Side-chain swaps in a minibinder against 5-formyltetrahydrofolate cyclo-ligase

How can a small protein cover a greasy patch that is ringed by acids? Nonpolar side chains gain from being buried, while carboxylates resist losing their water unless a polar partner replaces it. This is the problem posed by a largely helical site on our target, 5-formyltetrahydrofolate cyclo-ligase from Fastidiosibacteraceae.

The target sequence: MQITEKQVLPDYQEVTAALRKINALSEASEAHALLCALFTGGAEVRIEAWMDSLMAEPIEAGDVVAQGALKVLAEMYQVTKAQFLAQDMHFDLLLPDDEEKFYMRIDALAMWCQGFLSGLGLMEIDYTKGSVEVQEAIADLIDMSRLQYDDEVTGQEDEERAYMELVEYTKVAVLLIHSEFGLKRLYS

The starting binder, 65 residues long: MSKKELFEQLKRAVREDFRAAGYSDENEEEMIRENERLFEAGDPKGIIGLMYLIFRRLVLKVLGR

The two are predicted to dock like this:
């Protein structure tokens, strides 16, 4: 029996550093979410197409620092691809560690939703023909993409619980869209 | 845990959630029946649909809707 090693996304800060080294336009959560959106469409996602969408300009062939950064992004691509292919309802959002300040985690979740919606916009799929649930999920992701940290003080445990619920819902929304479009369903 | 065990757990969670929210028994069972049909057909949406029902209600409260 062959035991498959569990693959883990690169660290949030490692991806952030890689994106800076290639002068990318996207933040780490946005870049990961864009990739997830492409996979929800079920078509083979070419790594070059995803990377091109992150960069304002092509990478020069002799740029050793940029080439090293692309290897980190390629690791993220491979882990994400494996999670969608496994079809075991497990996939992770690339977000800051739970030890980071709450406002940073909220901002990153909003940026994740923004990146995902941008990725959906690149797909040649008419989501208005999707189920009511898919349309509701997309509307909710739009609301979440506009989240901002409020200086108003609330109970810290309540905020952490709300954040966790939003993260879990985001995963379910992505899986729902993937189940309807990525698995190549025949209609009518 | 098997997919069947997970599905049965999700059905129980949805029923408890709907009872707490005051939904009618007819509406609750119709939503569960639809996802059960999908699950029996091998469609991953059967499980995902129940997860969606549970988590969306929580998230709507968080979003103030």
């Amino acid at each position: 029996m062959q035991i498959t090693e569990k693959q883990v996304l690169p660290d949030y800060q490692e991806v952030t550093a890689a994106l800076r080294k290639i002068n990318a336009l996207s933040e780490a959560s946005e870049a990961h979410a864009l990739l997830c959106a492409l996979f929800t469409g079920g078509a083979e996602v070419r790594i070059e197409a995803w990377m091109d969408s992150l960069m304002a300009e092509p990478i020069e062939a002799g740029d050793v620092v940029a080439q090293g950064a692309l290897k980190v992004l390629a690791e993220m691509y491979q882990v994400t691809k494996a999670q969608f292919l496994a079809q075991d309802m497990h996939f992770d959002l690339l977000l800051p560690d739970d030890e980071e300040k709450f406002y940073m985690r909220i901002d990153a979740l909003a940026m994740w939703c923004q990146g995902f919606l941008s990725g959906l916009g690149l797909m040649e799929i008419d989501y208005t023909k999707g189920s009511v649930e898919v349309q509701e999920a997309i509307a909710d992701l739009i609301d979440m993409s506009r989240l901002q940290y409020d200086d108003e003080v609330t109970g810290q445990e309540d905020e952490e619980r709300a954040y966790m619920e939003l993260v879990e819902y985001t995963k379910v929304a992505v899986l729902l869209i993937h189940s309807e479009f990525g698995l190549k369903r025949l209609y009518s | 845990m098997s997919k069947k065990e997970l599905f049965e757990q999700l059905k129980r969670a949805v029923r408890e959630d709907f009872r707490a929210a005051g939904y009618s028994d007819e509406n609750e069972e119709e939503m569960i029946r639809e996802n059960e049909r999908l699950f029996e057909a091998g469609d991953p949406k059967g499980i995902i649909g129940l997860m969606y029902l549970i988590f969306r209600r929580l998230v709507l409260k968080v979003l103030g809707r």

Nothing here is tested at the bench; all structures and all changes in binding are a model's predictions. The binder meets the target mainly through its third helix and the loops at either end. Each mutant is built on the current lead, the best design so far, and compared with it.

1. What happens with F55S and R65N? Binder F55, on helix 3, rests against target E168, Y169 and V172, while the terminal R65 forms salt bridges with target D140 and D143. Result: the modelled interaction is about the same, and the starting design stays the current lead. S55 touches target Y169 and hydrogen-bonds to its backbone, and N65 has no lasting partner. Neither the ring nor the terminal charge seems essential, though opposing effects could cancel.

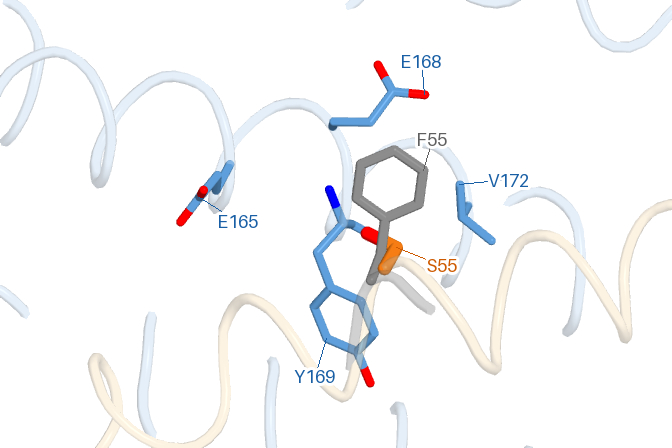
F55S near target E165, E168, Y169 and V172, with the old side chain gray, the new one orange and target residues blue. Here and below, any dashes link polar atoms that lie close in one sampled model; the discussion ignores those that don't recur across predictions.

2. How about D43Y with V59I? Binder D43, in the loop before helix 3, pairs with target R185, and V59, on the helix, lies against target L166 and Y169. Result: the modelled interaction gets much weaker. The mutant cannot be placed reliably, so its contacts are unknown. Losing the charge pair or crowding the valine's space could be responsible.

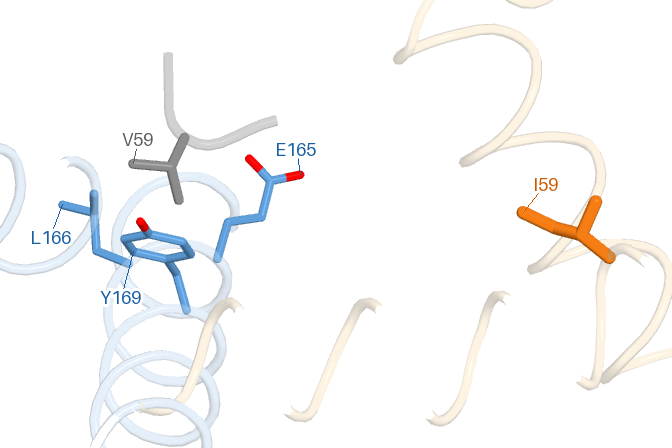
V59I, laid onto the current lead's pose, beside target E165, L166 and Y169.

3. What do M51F and V59K do? Binder M51, on helix 3, touches target V172, and V59 sits on target L166 and Y169. Result: they greatly weaken the modelled interaction. F51 reaches target M89 as well as V172. K59 leaves L166 and bridges to target E136 and D140, while binder R56 loses its own bridge to D140. The lysine may be giving up nonpolar packing to compete for acids that already have a partner.

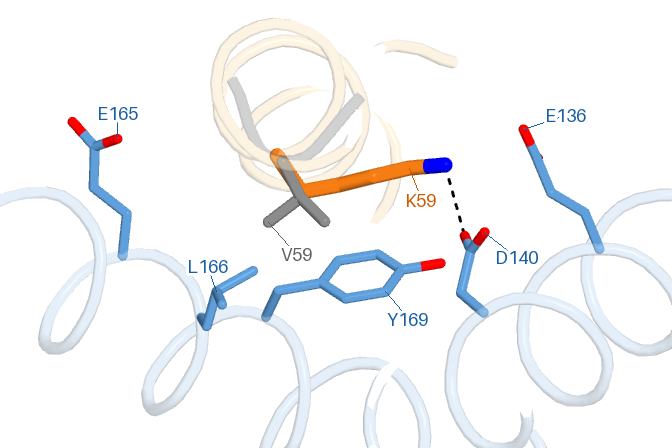
V59K among target E136, D140, E165, L166 and Y169.

4. What if we combine D43E and Y52V? Binder D43 bridges to target R185. Y52, midway along helix 3, lies against target E133, Y169 and L176 and hydrogen-bonds to E136. Result: a far weaker modelled interaction, with no dependable placement. Valine probably cannot fill the ring's space, although the longer acid at position 43 may also cost something.

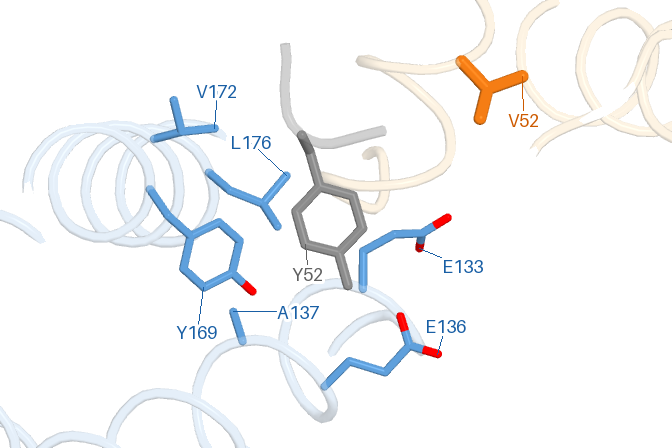
Y52V, superimposed on the current lead's pose, with target E133, E136, Y169 and L176.

5. Where do K45A and Y52F take us? Binder K45, early in helix 3, touches target L176 and pairs with E180, while the Y52 hydroxyl bonds to target E136. Result: the modelled interaction gets weaker. A45 only grazes target S179. F52 keeps the ring contacts and adds target A137, but lacks the hydrogen bond. With the ring still seated, losing the lysine's packing and charge is a plausible cause, though it is not tested alone.

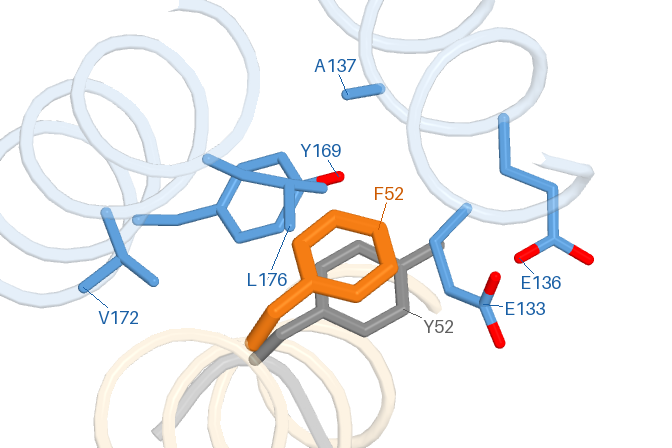
Y52F amid target E133, E136, A137, Y169, V172 and L176.

6. What follows from D43Y with L63I? Binder D43 pairs with target R185, and L63, at the end of helix 3, touches target M144. Result: the modelled interaction weakens sharply, and no trustworthy pose emerges. Both mutants containing D43Y fare badly, which casts suspicion on it, but each also puts an isoleucine into the interface.

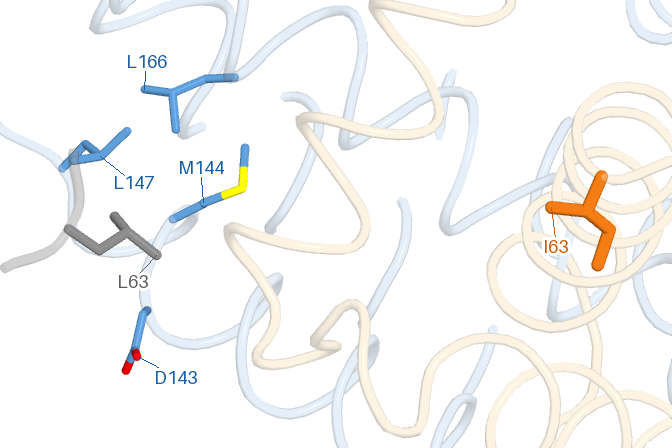
L63I, overlaid on the current lead's pose, near target D143, M144, L147 and L166.

7. How do L53A and F55K fare? Binder L53, on helix 3, has no regular target contact, while F55 covers target E168, Y169 and V172. Result: the modelled interaction gets stronger, and this mutant becomes the current lead. A53 stays out of contact, K55 lies along target E168 and Y169, and binder L63 gains target L166. Lysine may suit this border by offering a nonpolar stem and a positive tip near acids, though no salt bridge appears and L53A may contribute.

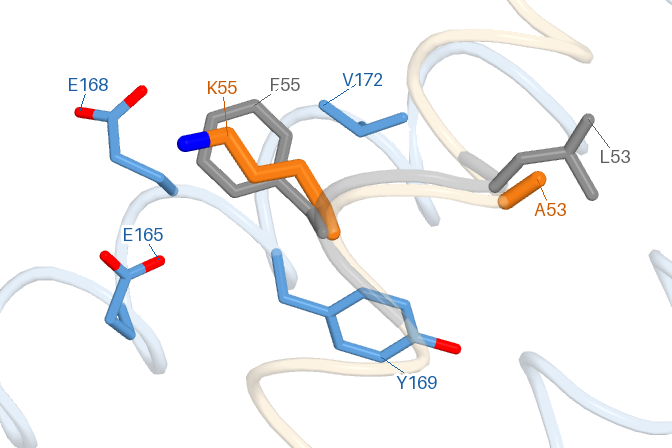
F55K and L53A, shown with target E165, E168, Y169 and V172.

8. What would you expect from M51L and L60Y? Binder M51 touches target V172, and L60, further along helix 3, just brushes target D140. Result: much weaker is the verdict on the modelled interaction. L51 still touches V172, Y60 finds no steady partner, and binder L58 slips off target E165. These small contact changes do not explain so large a loss.

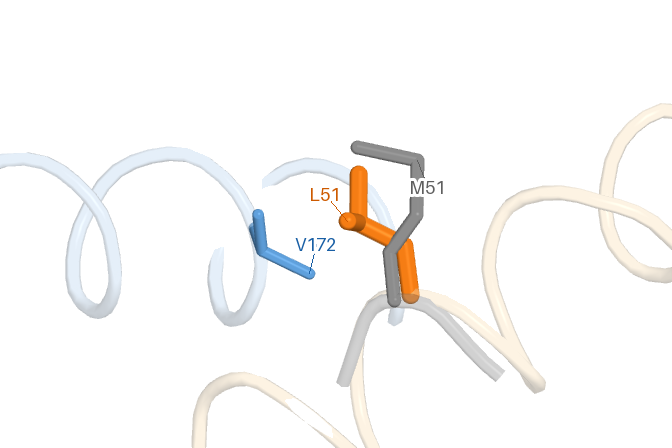
M51L next to target V172.

9. And Y52K with V59M? Binder Y52 nestles among target E133, A137, Y169 and L176, hydrogen-bonding to E136 and the backbone of E133 and A137. V59 meets target L166 and Y169. Result: the modelled interaction becomes far weaker, leaving the pose uncertain. A flexible, charged chain is probably a poor substitute for a broad ring, and methionine may be too long for position 59.

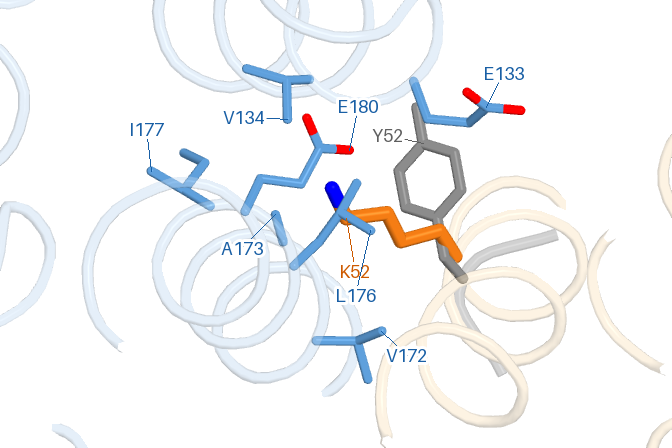
Y52K, laid onto the current lead's pose, with nearby target residues including E133, V172, A173 and L176.

10. What comes of I48Q and V59T? Binder I48, on helix 3, contacts target L175 and L176, and V59 contacts target L166 and Y169. Result: a large drop in modelled strength, with no reliable pose to inspect. Both swaps bring polar groups to nonpolar surfaces, where they would probably shed water without gaining hydrogen bonds in return.

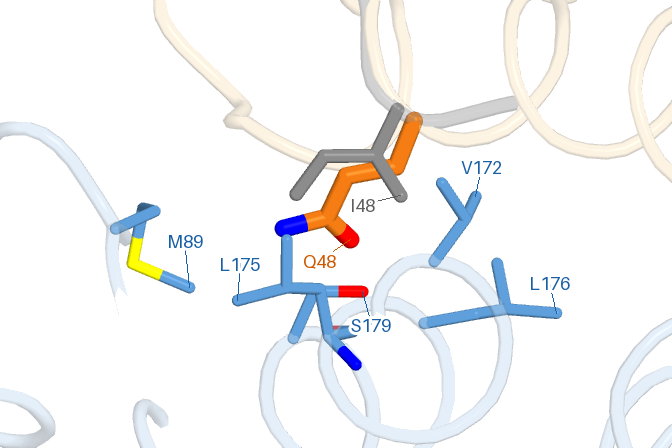
I48Q, superimposed on the current lead's pose, near target M89, V172, L175, L176 and S179.

11. What about N27Y and L58A? Binder N27, on helix 2, has no steady target partner, and L58, on helix 3, leans on target E165. Result: the modelled interaction strengthens, so both swaps join the current lead. Y27 remains out of contact, A58 hardly reaches E165, and binder V62 now touches that glutamate. A leucine beside an acid may offer little, or Y27 may act within the binder's fold.

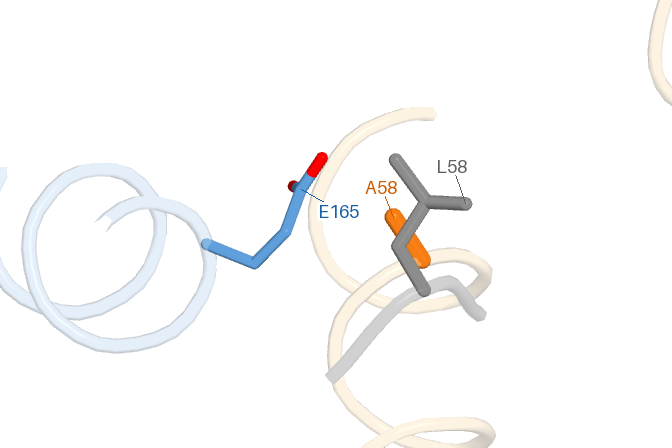
L58A beside target E165.

12. How does the design respond to K3R and L63V? Binder K3, on helix 1, skims target Q87, while L63 rests on target M144 and L166. Result: the modelled interaction is much weaker. R3 only brushes target L186 and Y187, V63 loses its hold, and binder V62 lets go of L166. Valine seems too short to anchor this end, and new contacts from binder Y52 and K55 evidently do not compensate.

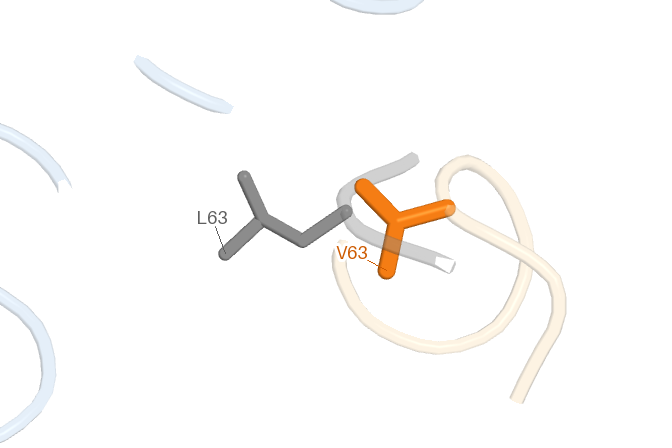
L63V, with the old binder laid onto the new pose and no target residue close enough to draw.

13. What is the effect of R56K with V62L? On binder helix 3, R56 touches target Y169 and bridges to E136 and D140, and V62 meets target A162, E165 and L166. Result: the pair makes the modelled interaction far weaker. K56 keeps both bridges, but L62 retains only A162. Binder L63 loses target L166, R65 loses target D143, and Y52 rearranges its contacts. The larger leucine may lift the helix end, though R56K could share the blame.

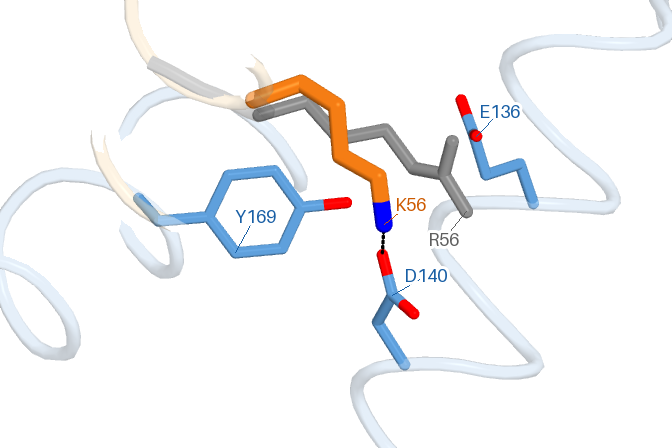
R56K with target E136, D140 and Y169.

14. What if the same positions take R56W and V62Y? Binder R56 again starts out paired with target E136 and D140, and V62 against target A162, E165 and L166. Result: the modelled interaction weakens greatly, and the binder has no convincing placement. Tryptophan cannot form those salt bridges, and tyrosine may be too bulky for the valine's niche.

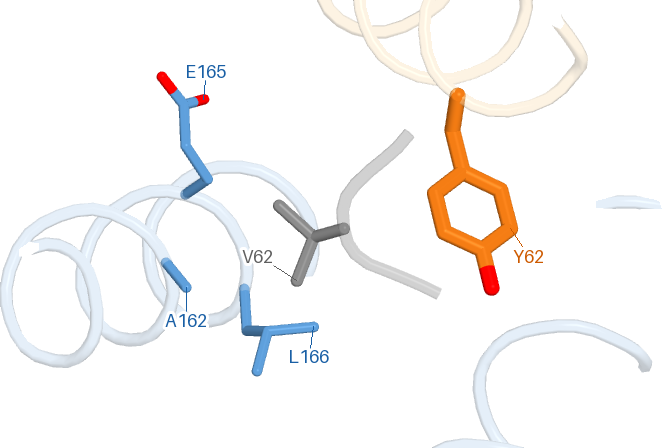
V62Y, overlaid on the current lead's pose, by target A162, E165 and L166.

15. How do I48Y and R56K play out? Binder I48 here touches target M89, L175 and L176, and R56 bridges to target E136 and D140. Result: a much weaker modelled interaction. Y48 trades L176 for target S179, K56 loses E136, and binder L63 loses target L166, although binder L6 and K55 gain contacts. The ring may shift the helix, and lysine may span the two acids less dependably than arginine.

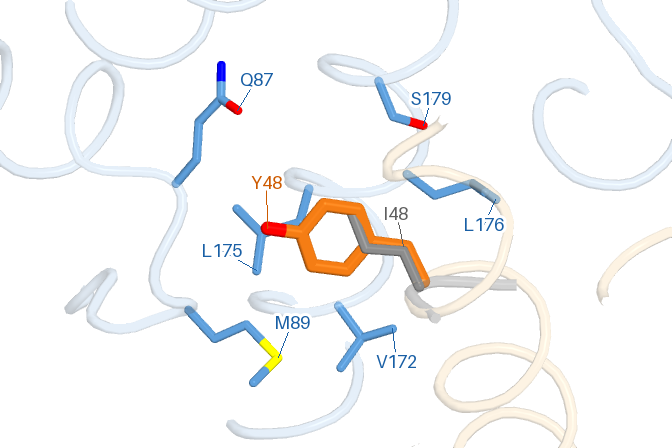
I48Y among target Q87, M89, V172, L175, L176 and S179.

16. What do we get from E28I and R57L? Neither binder E28, on helix 2, nor R57, on helix 3, holds a steady contact with the target. Result: the modelled interaction grows stronger, and the current lead takes on both swaps. The new side chains also stay off the target. Binder Y52, however, gains a hydrogen bond to target Y169 and packing against V172 and A173, while V62 loses target E165. An indirect change in how the helices sit is possible, but the contacts leave the cause open.

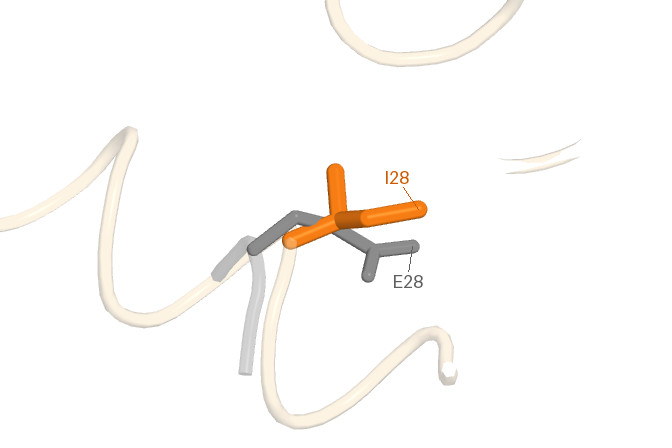
E28I, with no target residue near enough to draw.

17. What happens with Y52F and R65K? Binder Y52 now touches target E133, A137, Y169, V172, A173 and L176, with hydrogen bonds to E136, Y169 and the E133 backbone. R65 pairs with target D140 and D143. Result: the modelled interaction is essentially unchanged, and the current lead stands. F52 keeps the packing without the hydrogen bonds, and K65 keeps both bridges. This suggests that the ring matters more than its hydroxyl.

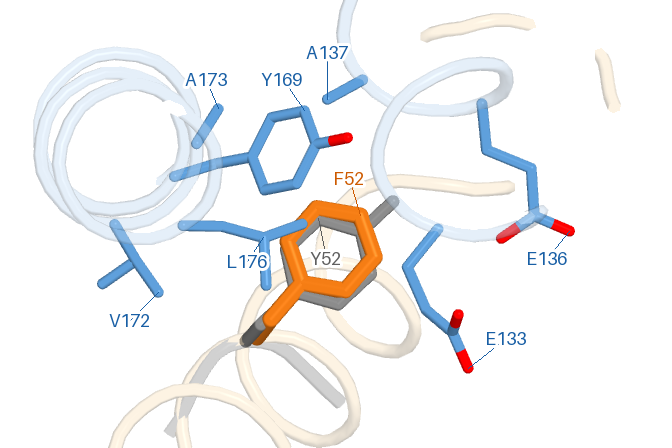
Y52F surrounded by target E133, E136, A137, Y169, V172, A173 and L176.

The best design overall is mutant 16, which carries N27Y, E28I, L53A, F55K, R57L and L58A. Its modelled interaction is far stronger than that of the start, and its interface is predicted with confidence.

Its sequence: MSKKELFEQLKRAVREDFRAAGYSDEYIEEMIRENERLFEAGDPKGIIGLMYAIKRLAVLKVLGR

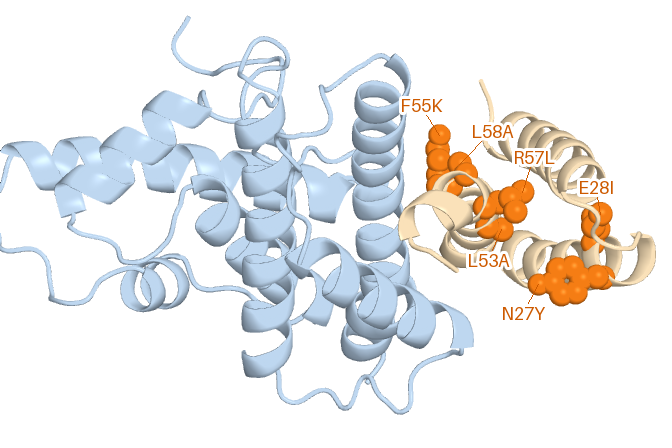
The whole final complex, with the target pale blue, the binder pale orange and the side chains that differ from the start as orange spheres.

So what does this target want? Because the swaps come in pairs, each positional preference is an inference. The predictions favor a helix with a closely fitted nonpolar face: binder I48 against target L175 and L176, M51 against target M89 and V172, and an aromatic ring at position 52 against target Y169 and L176. Further along, they favor valines at binder positions 59 and 62 and leucine at 63, gathered around target L166, with the leucine also reaching M144.

At the acidic rim, the predictions favor positive side chains: binder K45 for target E180, R56 for target E136 and D140, and K55 near target E168. Binder positions 55 and 65 appear tolerant, and position 58 can be small. The predictions argue against polar groups at binder positions 48 and 59, extra bulk at 48, 59 or 62, a shorter chain at 63, or loss of the ring at 52, and they suggest caution in replacing D43, M51 or R56. Every predicted gain leaves the central nonpolar residues intact and changes positions at the edge of the interface or outside it.